Q: The target is a DinB superfamily protein from Bacteroidota: MQSQIENVKRTRIFLLDLVKDLTVAELNEVPEGFNNNIIWNLGHLVWAQQGICYLRAGMEPKVDASLLTPFRSGTKPEGLIDEPAIAVIKQALLSTIDQLEQDYAASIWQQYTAWTTRYGVELKSIEDALNFLLYHEGMHAGYIMALKRIVKPALVAG

The starting design is a 63-residue minibinder: MTEEQTQEVMQQMMQAGSEEASLEFVRELYADGSITRERAEHFLKIARYYFLLGLHDESALNQ

The two are predicted to dock like this:
């Protein structure tokens, strides 16, 4: 499980590097044919990890719930997310995985309430949840990469 | 309260069709003496977060 948590951390670092050159406007753009934007997807990763790892185990979220509610599944961007809010989301992307790593090393999961994701994957333990979390991170990383190609297209040099 | 009892309460809360039903379930457990006040406060808080964060929409019942 430590390798799964490390891979999630690596993916989060990759995403932060990927988006570091984007402006507030680019992070908030909802391109034609898309339902959301890059900043929503970053917040959604924070929301998902908290729900999957803590709420499903009968624990409170480890971040303020107000950070999570705009990004829950089924929502979409409803206004500009400004620079201070973006900074909070970016910080939470790393701090939540640091907390996950510490909590797993401390063996805090004494139970996990089994559930089946909308993808048909049954999660019966924190270990199942960590395996699924890595797949979920990868799906949104792919989506963010596609969004970036549209909002900040690369030009052919020369 | 045992880990098995916690799982059963959580499962019933997640299977409830609404926040109100989940809260009522927990309140009934407290009223009949099945759980302590501290445990009831905890489960009420978790139920509220569960619905606030939309987790009920993503659950398929695991029966």
């Amino acid at each position: 499980m430590q390798s799964q948590i490390e891979n999630v951390k690596r993916t989060r670092i990759f995403l932060l590097d990927l988006v570091k050159d984007l402006t507030v406007a680019e992070l908030n753009e909802v391109p034609e044919g898309f339902n959301n934007n890059i900043i929503w997807n970053l917040g959604h990763l924070v929301w998902a990890q908290q729900g999957i790892c803590y709420l499903r185990a009968g624990m409170e979220p480890k971040v303020d719930a107000s950070l999570l509610t705009p990004f829950r599944s089924g929502t979409k961007p409803e206004g500009l997310i400004d620079e201070p809010a973006i900074a909070v989301i970016k910080q939470a992307l790393l701090s939540t995985i640091d907390q996950l790593e510490q909590d797993y090393a401390a063996s805090i999961w004494q139970q996990y309430t089994a559930w089946t994701t909308r993808y048909g994957v049954e999660l019966k333990s924190i270990e199942d949840a960590l395996n699924f979390l890595l797949y979920h991170e990868g799906m949104h990383a792919g989506y963010i990469m596609a969004l970036k190609r549209i909002v900040k297209p690369a030009l052919v040099a020369g | 309260m045992t880990e098995e009892q916690t799982q059963e309460v959580m499962q019933q809360m997640m299977q409830a069709g609404s926040e109100e039903a989940s809260l009522e379930f927990v309140r009934e457990l407290y009223a009949d003496g099945s759980i302590t006040r501290e445990r009831a406060e905890h489960f009420l808080k978790i139920a509220r977060y569960y619905f606030l964060l939309g987790l009920h929409d993503e659950s398929a019942l695991n029966q």

How does it sit?

A: Binder helix 1 lies along target Q110 to T113. Helix 3 sets I46, Y49 and L53 against a largely hydrophobic surface including target W47, L55, M59 and P61, and the following loop adds the binder's own L55. All structures and outcomes here are computed, not measured.

Q: The first step is E3Q with L53W. Binder E3 touches target Q110, and L53 nestles against target W47, L55, L68 and T69. How does the interaction change?

A: It is predicted to diminish. Q3 hydrogen-bonds to the target Q110 backbone, while W53 reaches target Q50, P61 and V63 but leaves T69. Tryptophan may be too bulky here.

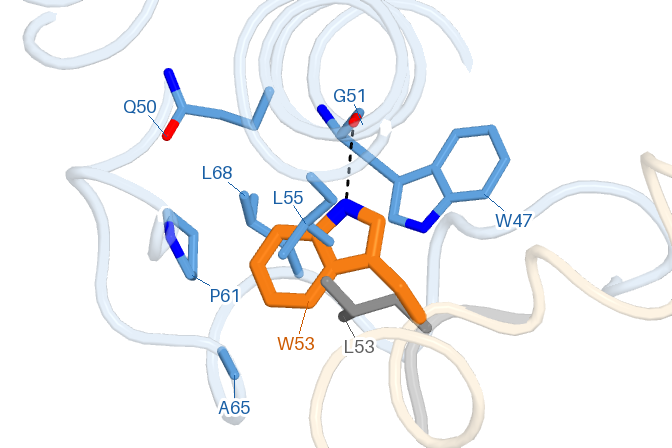
L53W beside target W47, L55 and P61, with the old side chain gray, the new one orange and target residues blue. In every panel, a dashed line is a polar contact in that particular model; some don't hold up in repeat predictions, and the text doesn't count them.

Q: What do M14F and E28R do to binding? M14 rests on target R56 and T113; E28, in helix 2, has no lasting contact.

A: They boost predicted binding, making this the incumbent, the design that further mutations build on. F14 keeps only target T113, and R28 stays clear. Binder Y50 now hydrogen-bonds to target R56, which may explain the gain.

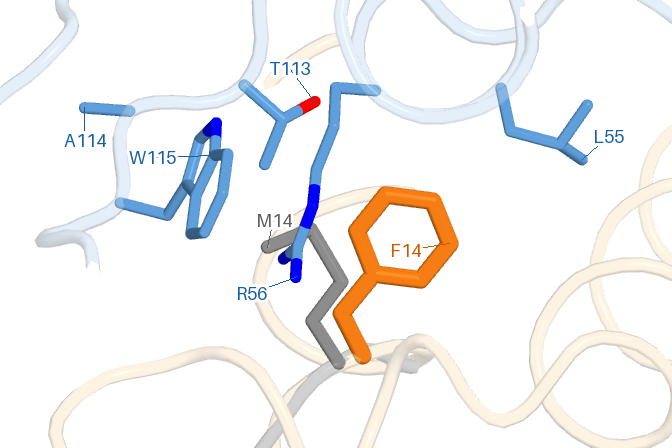
M14F near target R56 and T113.

Q: Does Q7M with L53Y enhance binding? Q7 grazes target Q111 and Y112, and L53 sits against target W47.

A: No, predicted binding falls sharply, and the binder cannot be placed reliably, so contacts offer no explanation.

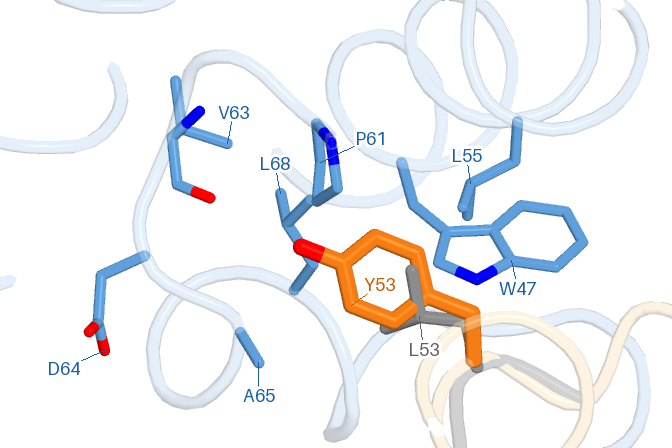
L53Y near target W47, L55 and L68.

Q: Y49 lies across target L55, E60, P61 and A65, while L52 meets target T69 and R72. How do Y49V and L52M alter the interaction?

A: It is greatly diminished in the model. V49 loses target E60 and A65, and M52 loses a backbone hydrogen bond to target R72. Valine probably covers too little surface.

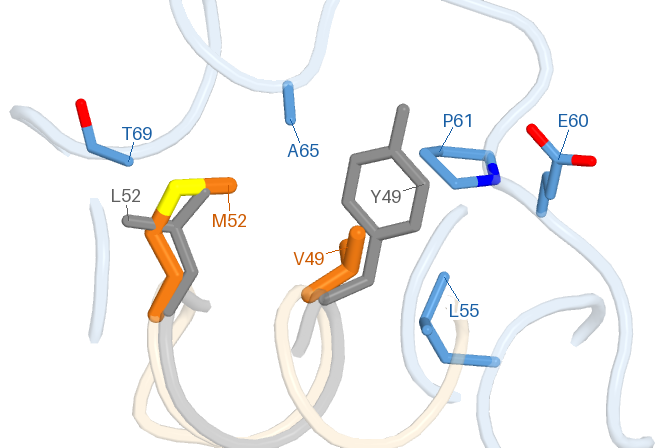
Y49V and L52M with target L55, P61 and T69.

Q: What about Y50D with E58H? Y50 bonds to target R56; loop residue E58 touches target W47 and W115 and bonds to S73.

A: They severely erode predicted binding. Both new side chains only brush the target, and binder Y50's and L55's hydrogen bonds to target R56 disappear. Aspartate seems too short to replace tyrosine, despite its complementary charge.

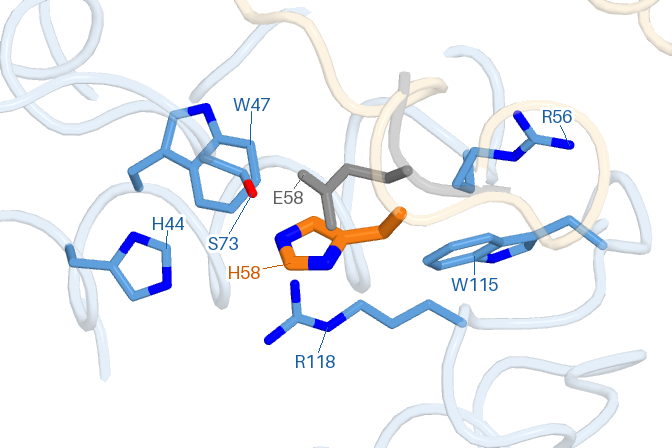
E58H near target W47, S73 and R118.

Q: Do the loop mutations A60F and Q63D help? A60 shares a backbone hydrogen bond with target T116, and Q63 has no stable partner.

A: No, they reduce predicted binding. F60 moves to target S73, D63 skims target W40 and S73, and binder E58 loses target W47 and S73. The loop appears displaced.

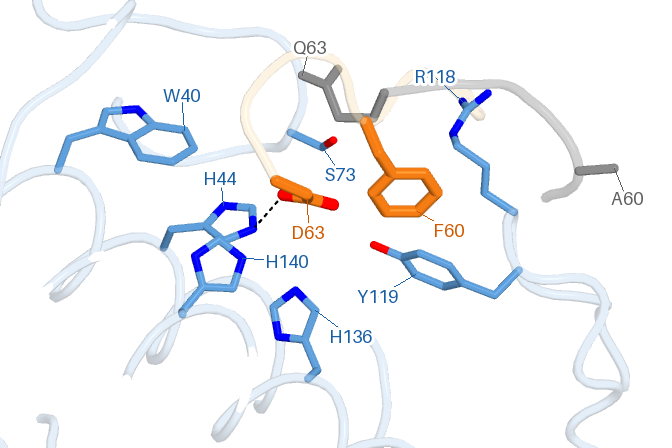
A60F and Q63D near target W40 and S73, with the old binder laid onto the new pose.

Q: F14 touches target T113, and L53 reaches target L68 and T69. How do F14P and L53F affect the interaction?

A: The modelled interaction weakens. P14 loses contact, and F53 shifts from target L68 and T69 toward P61 and A65. Proline may distort helix 1, and the ring may fit less well than leucine.

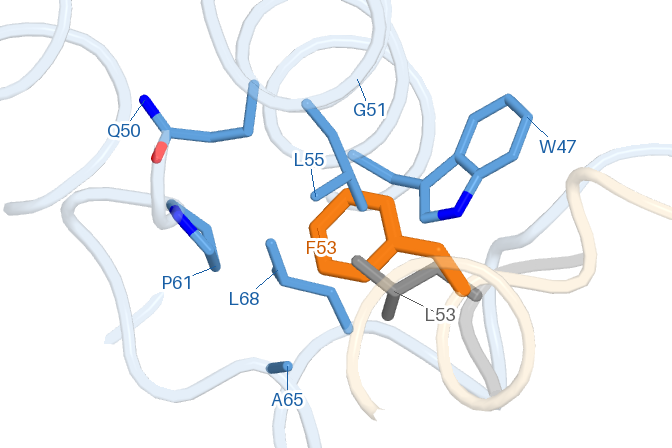
L53F among target W47, P61 and A65.

Q: Y50 engages target R56, as does the backbone of binder L55, whose side chain meets target W47, G51 and L55. What do Y50K and L55F do?

A: They erode computed binding badly. F55 keeps those side-chain contacts, but both bonds to target R56 go, and K50 only grazes target L55. Lysine may be repelled by the arginine.

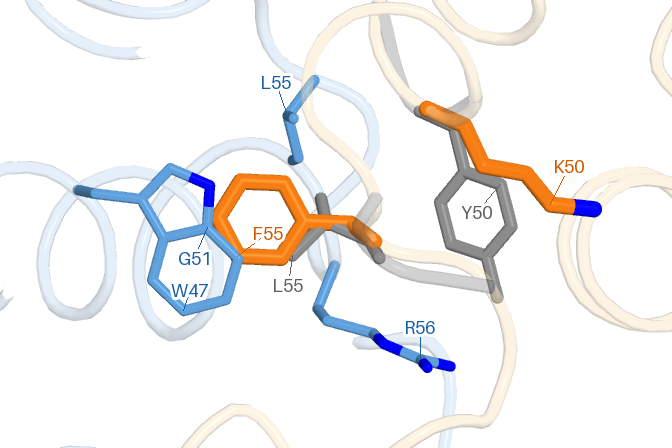
L55F and Y50K with target W47, G51 and R56.

Q: Does I46Y with L52E enhance binding? I46 lies on target G58, M59 and E60, and L52 on target T69.

A: No, expected binding drops steeply, with no dependable pose. Tyrosine crowding the target loop is one possible cause.

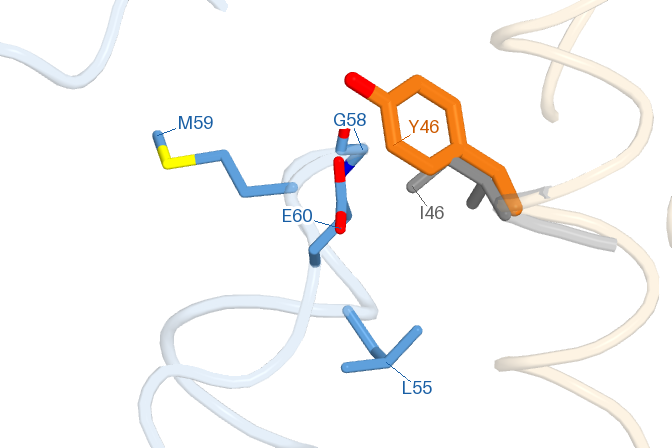
I46Y near target G58, M59 and E60, with the variant laid onto the earlier pose.

Q: How do F14Q and L53Y alter the interaction, given F14's contact with target T113 and L53's with target W47 and T69?

A: It is predicted to diminish. Q14 bonds to the target A114 backbone. Y53 keeps its backbone bond to target W47 but no longer lies against W47 or T69, again suggesting that rings suit this spot poorly.

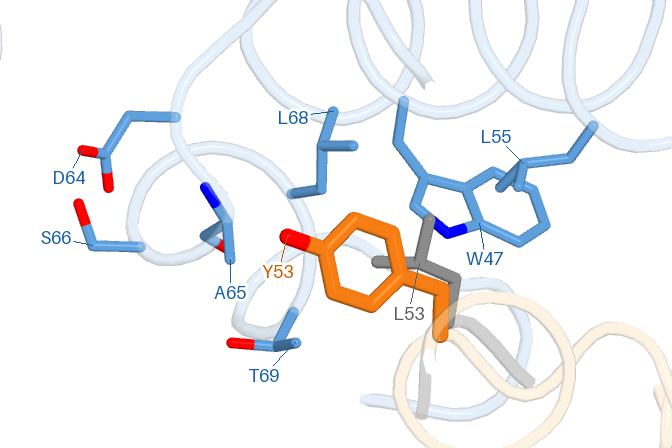
L53Y beside target W47, A65 and L68.

Q: Q7 skims target Q111 and Y112, and M10 covers target G58 and T113. How do Q7R and M10L change binding?

A: They boost it in the prediction, and both join the incumbent. R7 brushes target Q111 to T113, L10 keeps target G58, and binder F14 gains target R56. Helix 1 may settle better, though neither mutation can be credited alone.

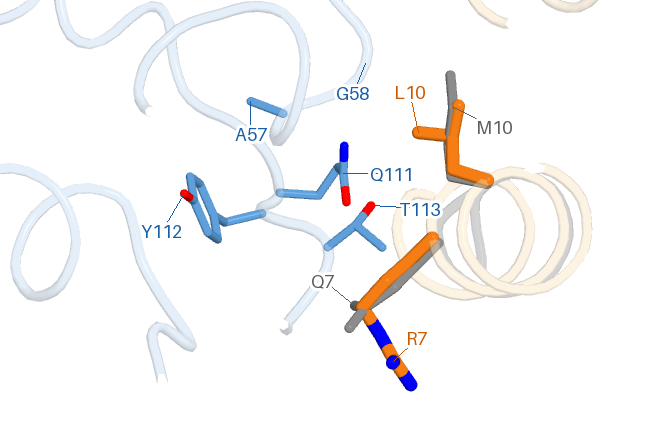
M10L and Q7R near target G58, Q111 and T113.

Q: Does E3I with F14L improve binding? E3 touches target Q110, and F14 now spans target R56 and T113.

A: No, modelled binding is much reduced. I3 makes only glancing contact, and both L14 and binder Y50 lose target R56. The phenyl ring may help organize contacts around that arginine.

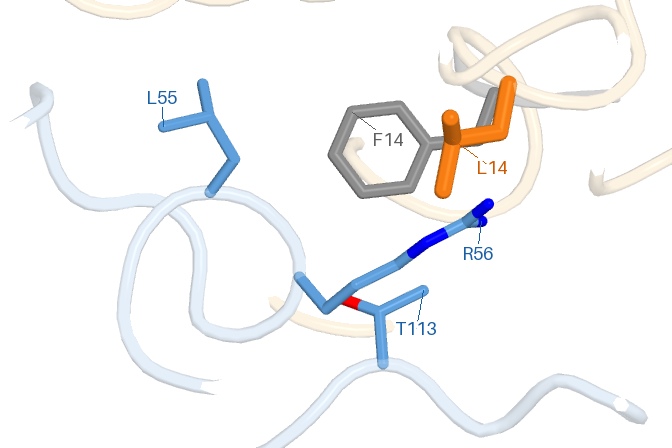
F14L with target R56 and T113.

Q: Binder L55 sits against target W47 and G51, while binder L61 has no regular contact. What is the effect of L55E with L61Y?

A: The predicted interaction is greatly diminished, and no trustworthy pose emerges. Burying glutamate in a hydrophobic patch is plausibly costly.

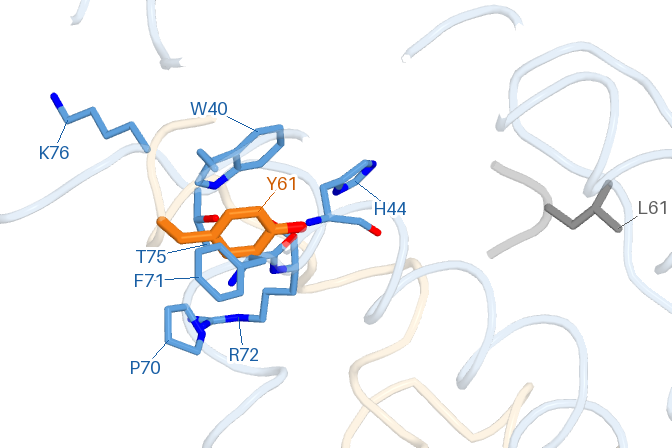
L61Y near target W40, H44 and F71, with the variant laid onto the earlier pose.

Q: And Y49M with L52Y? Y49 covers target L55, E60, P61 and A65; L52 touches target T69.

A: They erode predicted binding. Y52 adds target A65 and a backbone bond to T69, but M49 keeps only target E60 and P61. Losing the broad ring at position 49 may outweigh those additions.

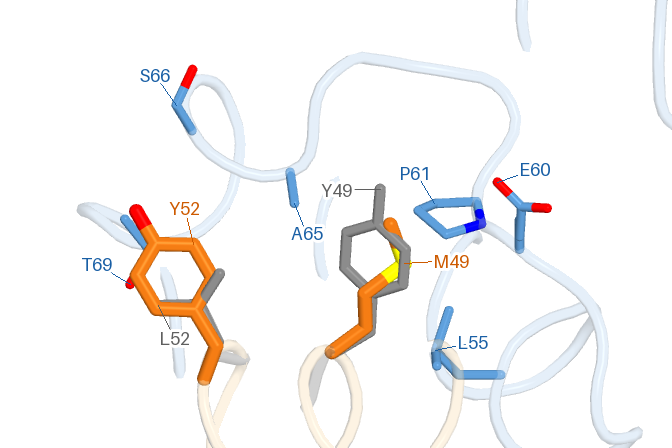
Y49M and L52Y with target P61, A65 and T69.

Q: Does E3Y with Y49N enhance binding? E3 meets target Q110, and Y49 the patch around target P61.

A: No, it reduces expected binding. Y3 bonds to target Q110, but N49 loses target E60 and A65, and binder K45 loses its salt bridge to target E60. A smaller residue at 49 again seems inadequate.

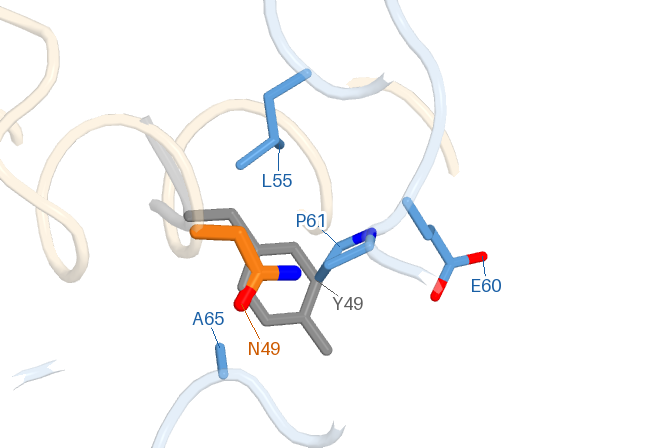
Y49N near target L55, E60 and P61.

Q: How do F14M and L55K alter the interaction? F14 leans on target R56 and T113, and binder L55 on target W47, G51 and L55.

A: It is predicted to be far weaker, with the binder's placement uncertain. Together with L55E, this suggests that position 55 tolerates neither charge.

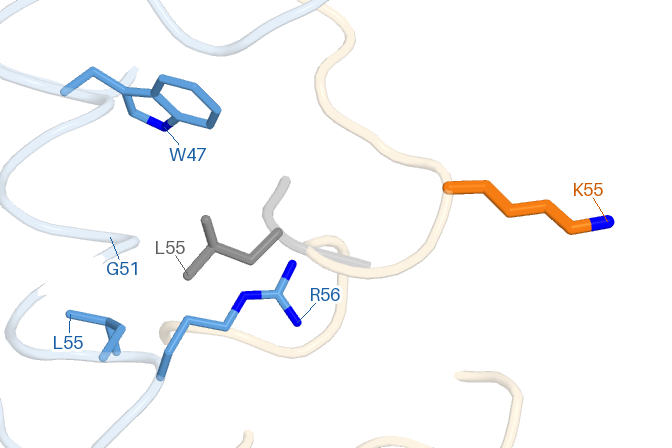
L55K near target W47, G51 and R56, with the variant laid onto the earlier pose.

Q: What do E3D and F14L do, with E3 on target Q110 and F14 on target R56 and T113?

A: They erode computed binding heavily. D3 retains target Q110, but L14 has no persistent contact. Two large losses now share F14L, which points to the missing ring without isolating it.

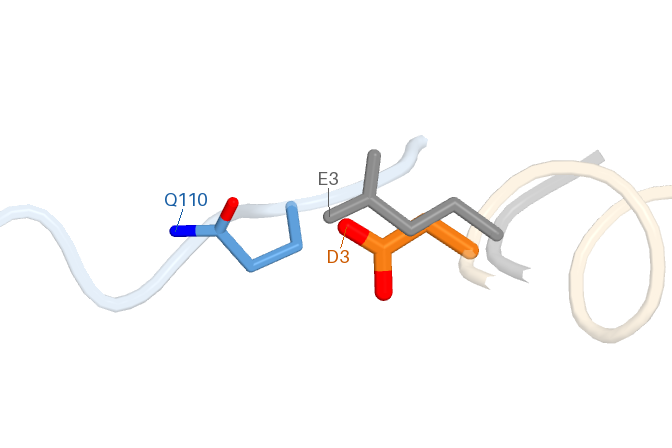
E3D beside target Q110.

Q: Does E3P with L61D enhance binding? E3 touches target Q110, and L61 has no settled partner.

A: Yes, it enhances predicted binding, and both mutations are kept. P3 still touches target Q110, D61 stays free, and binder R7 and L10 settle onto target Q111 and T113, respectively. Proline often suits a helix's first turn, but the contacts do not reveal which mutation matters.

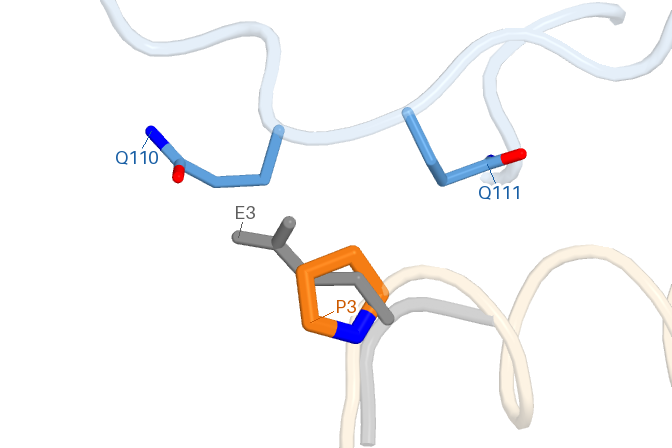
E3P with target Q110 and Q111.

Q: Which design is best overall?

A: The incumbent carrying E3P, Q7R, M10L, M14F, E28R and L61D, predicted to bind far better than the start: MTPEQTREVLQQMFQAGSEEASLEFVRRLYADGSITRERAEHFLKIARYYFLLGLHDESADNQ

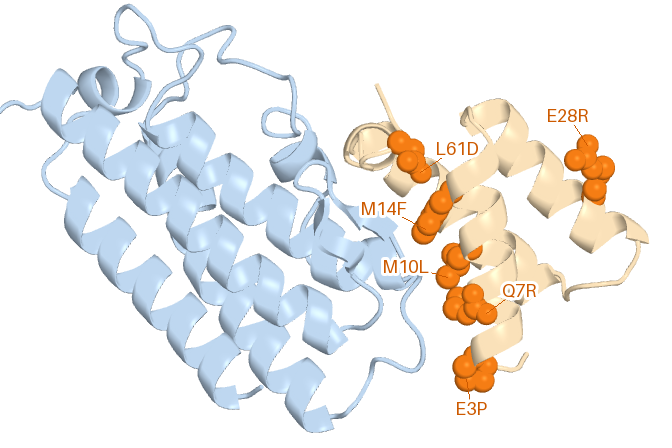
The final complex, with the target pale blue, the binder pale orange and side chains that differ from the start as orange spheres.

Q: What does this target want from a binder?

A: The predictions favor a fitted hydrophobic center: binder I46 on target G58 to E60, a broad Y49 ring over target P61, and leucines at binder 53 and 55 against target W47. Around it, they favor binder F14 and Y50 at target R56, binder K45 paired with target E60, and a loop where E58 and a small A60 bond to target S73 and T116. Binder P3, R7 and L10 appear to suit helix 1.

They disfavor rings at binder 53, charges at 50 or 55, smaller residues at 49 and leucine at 14. Because mutations come in pairs, each single-position preference remains an inference.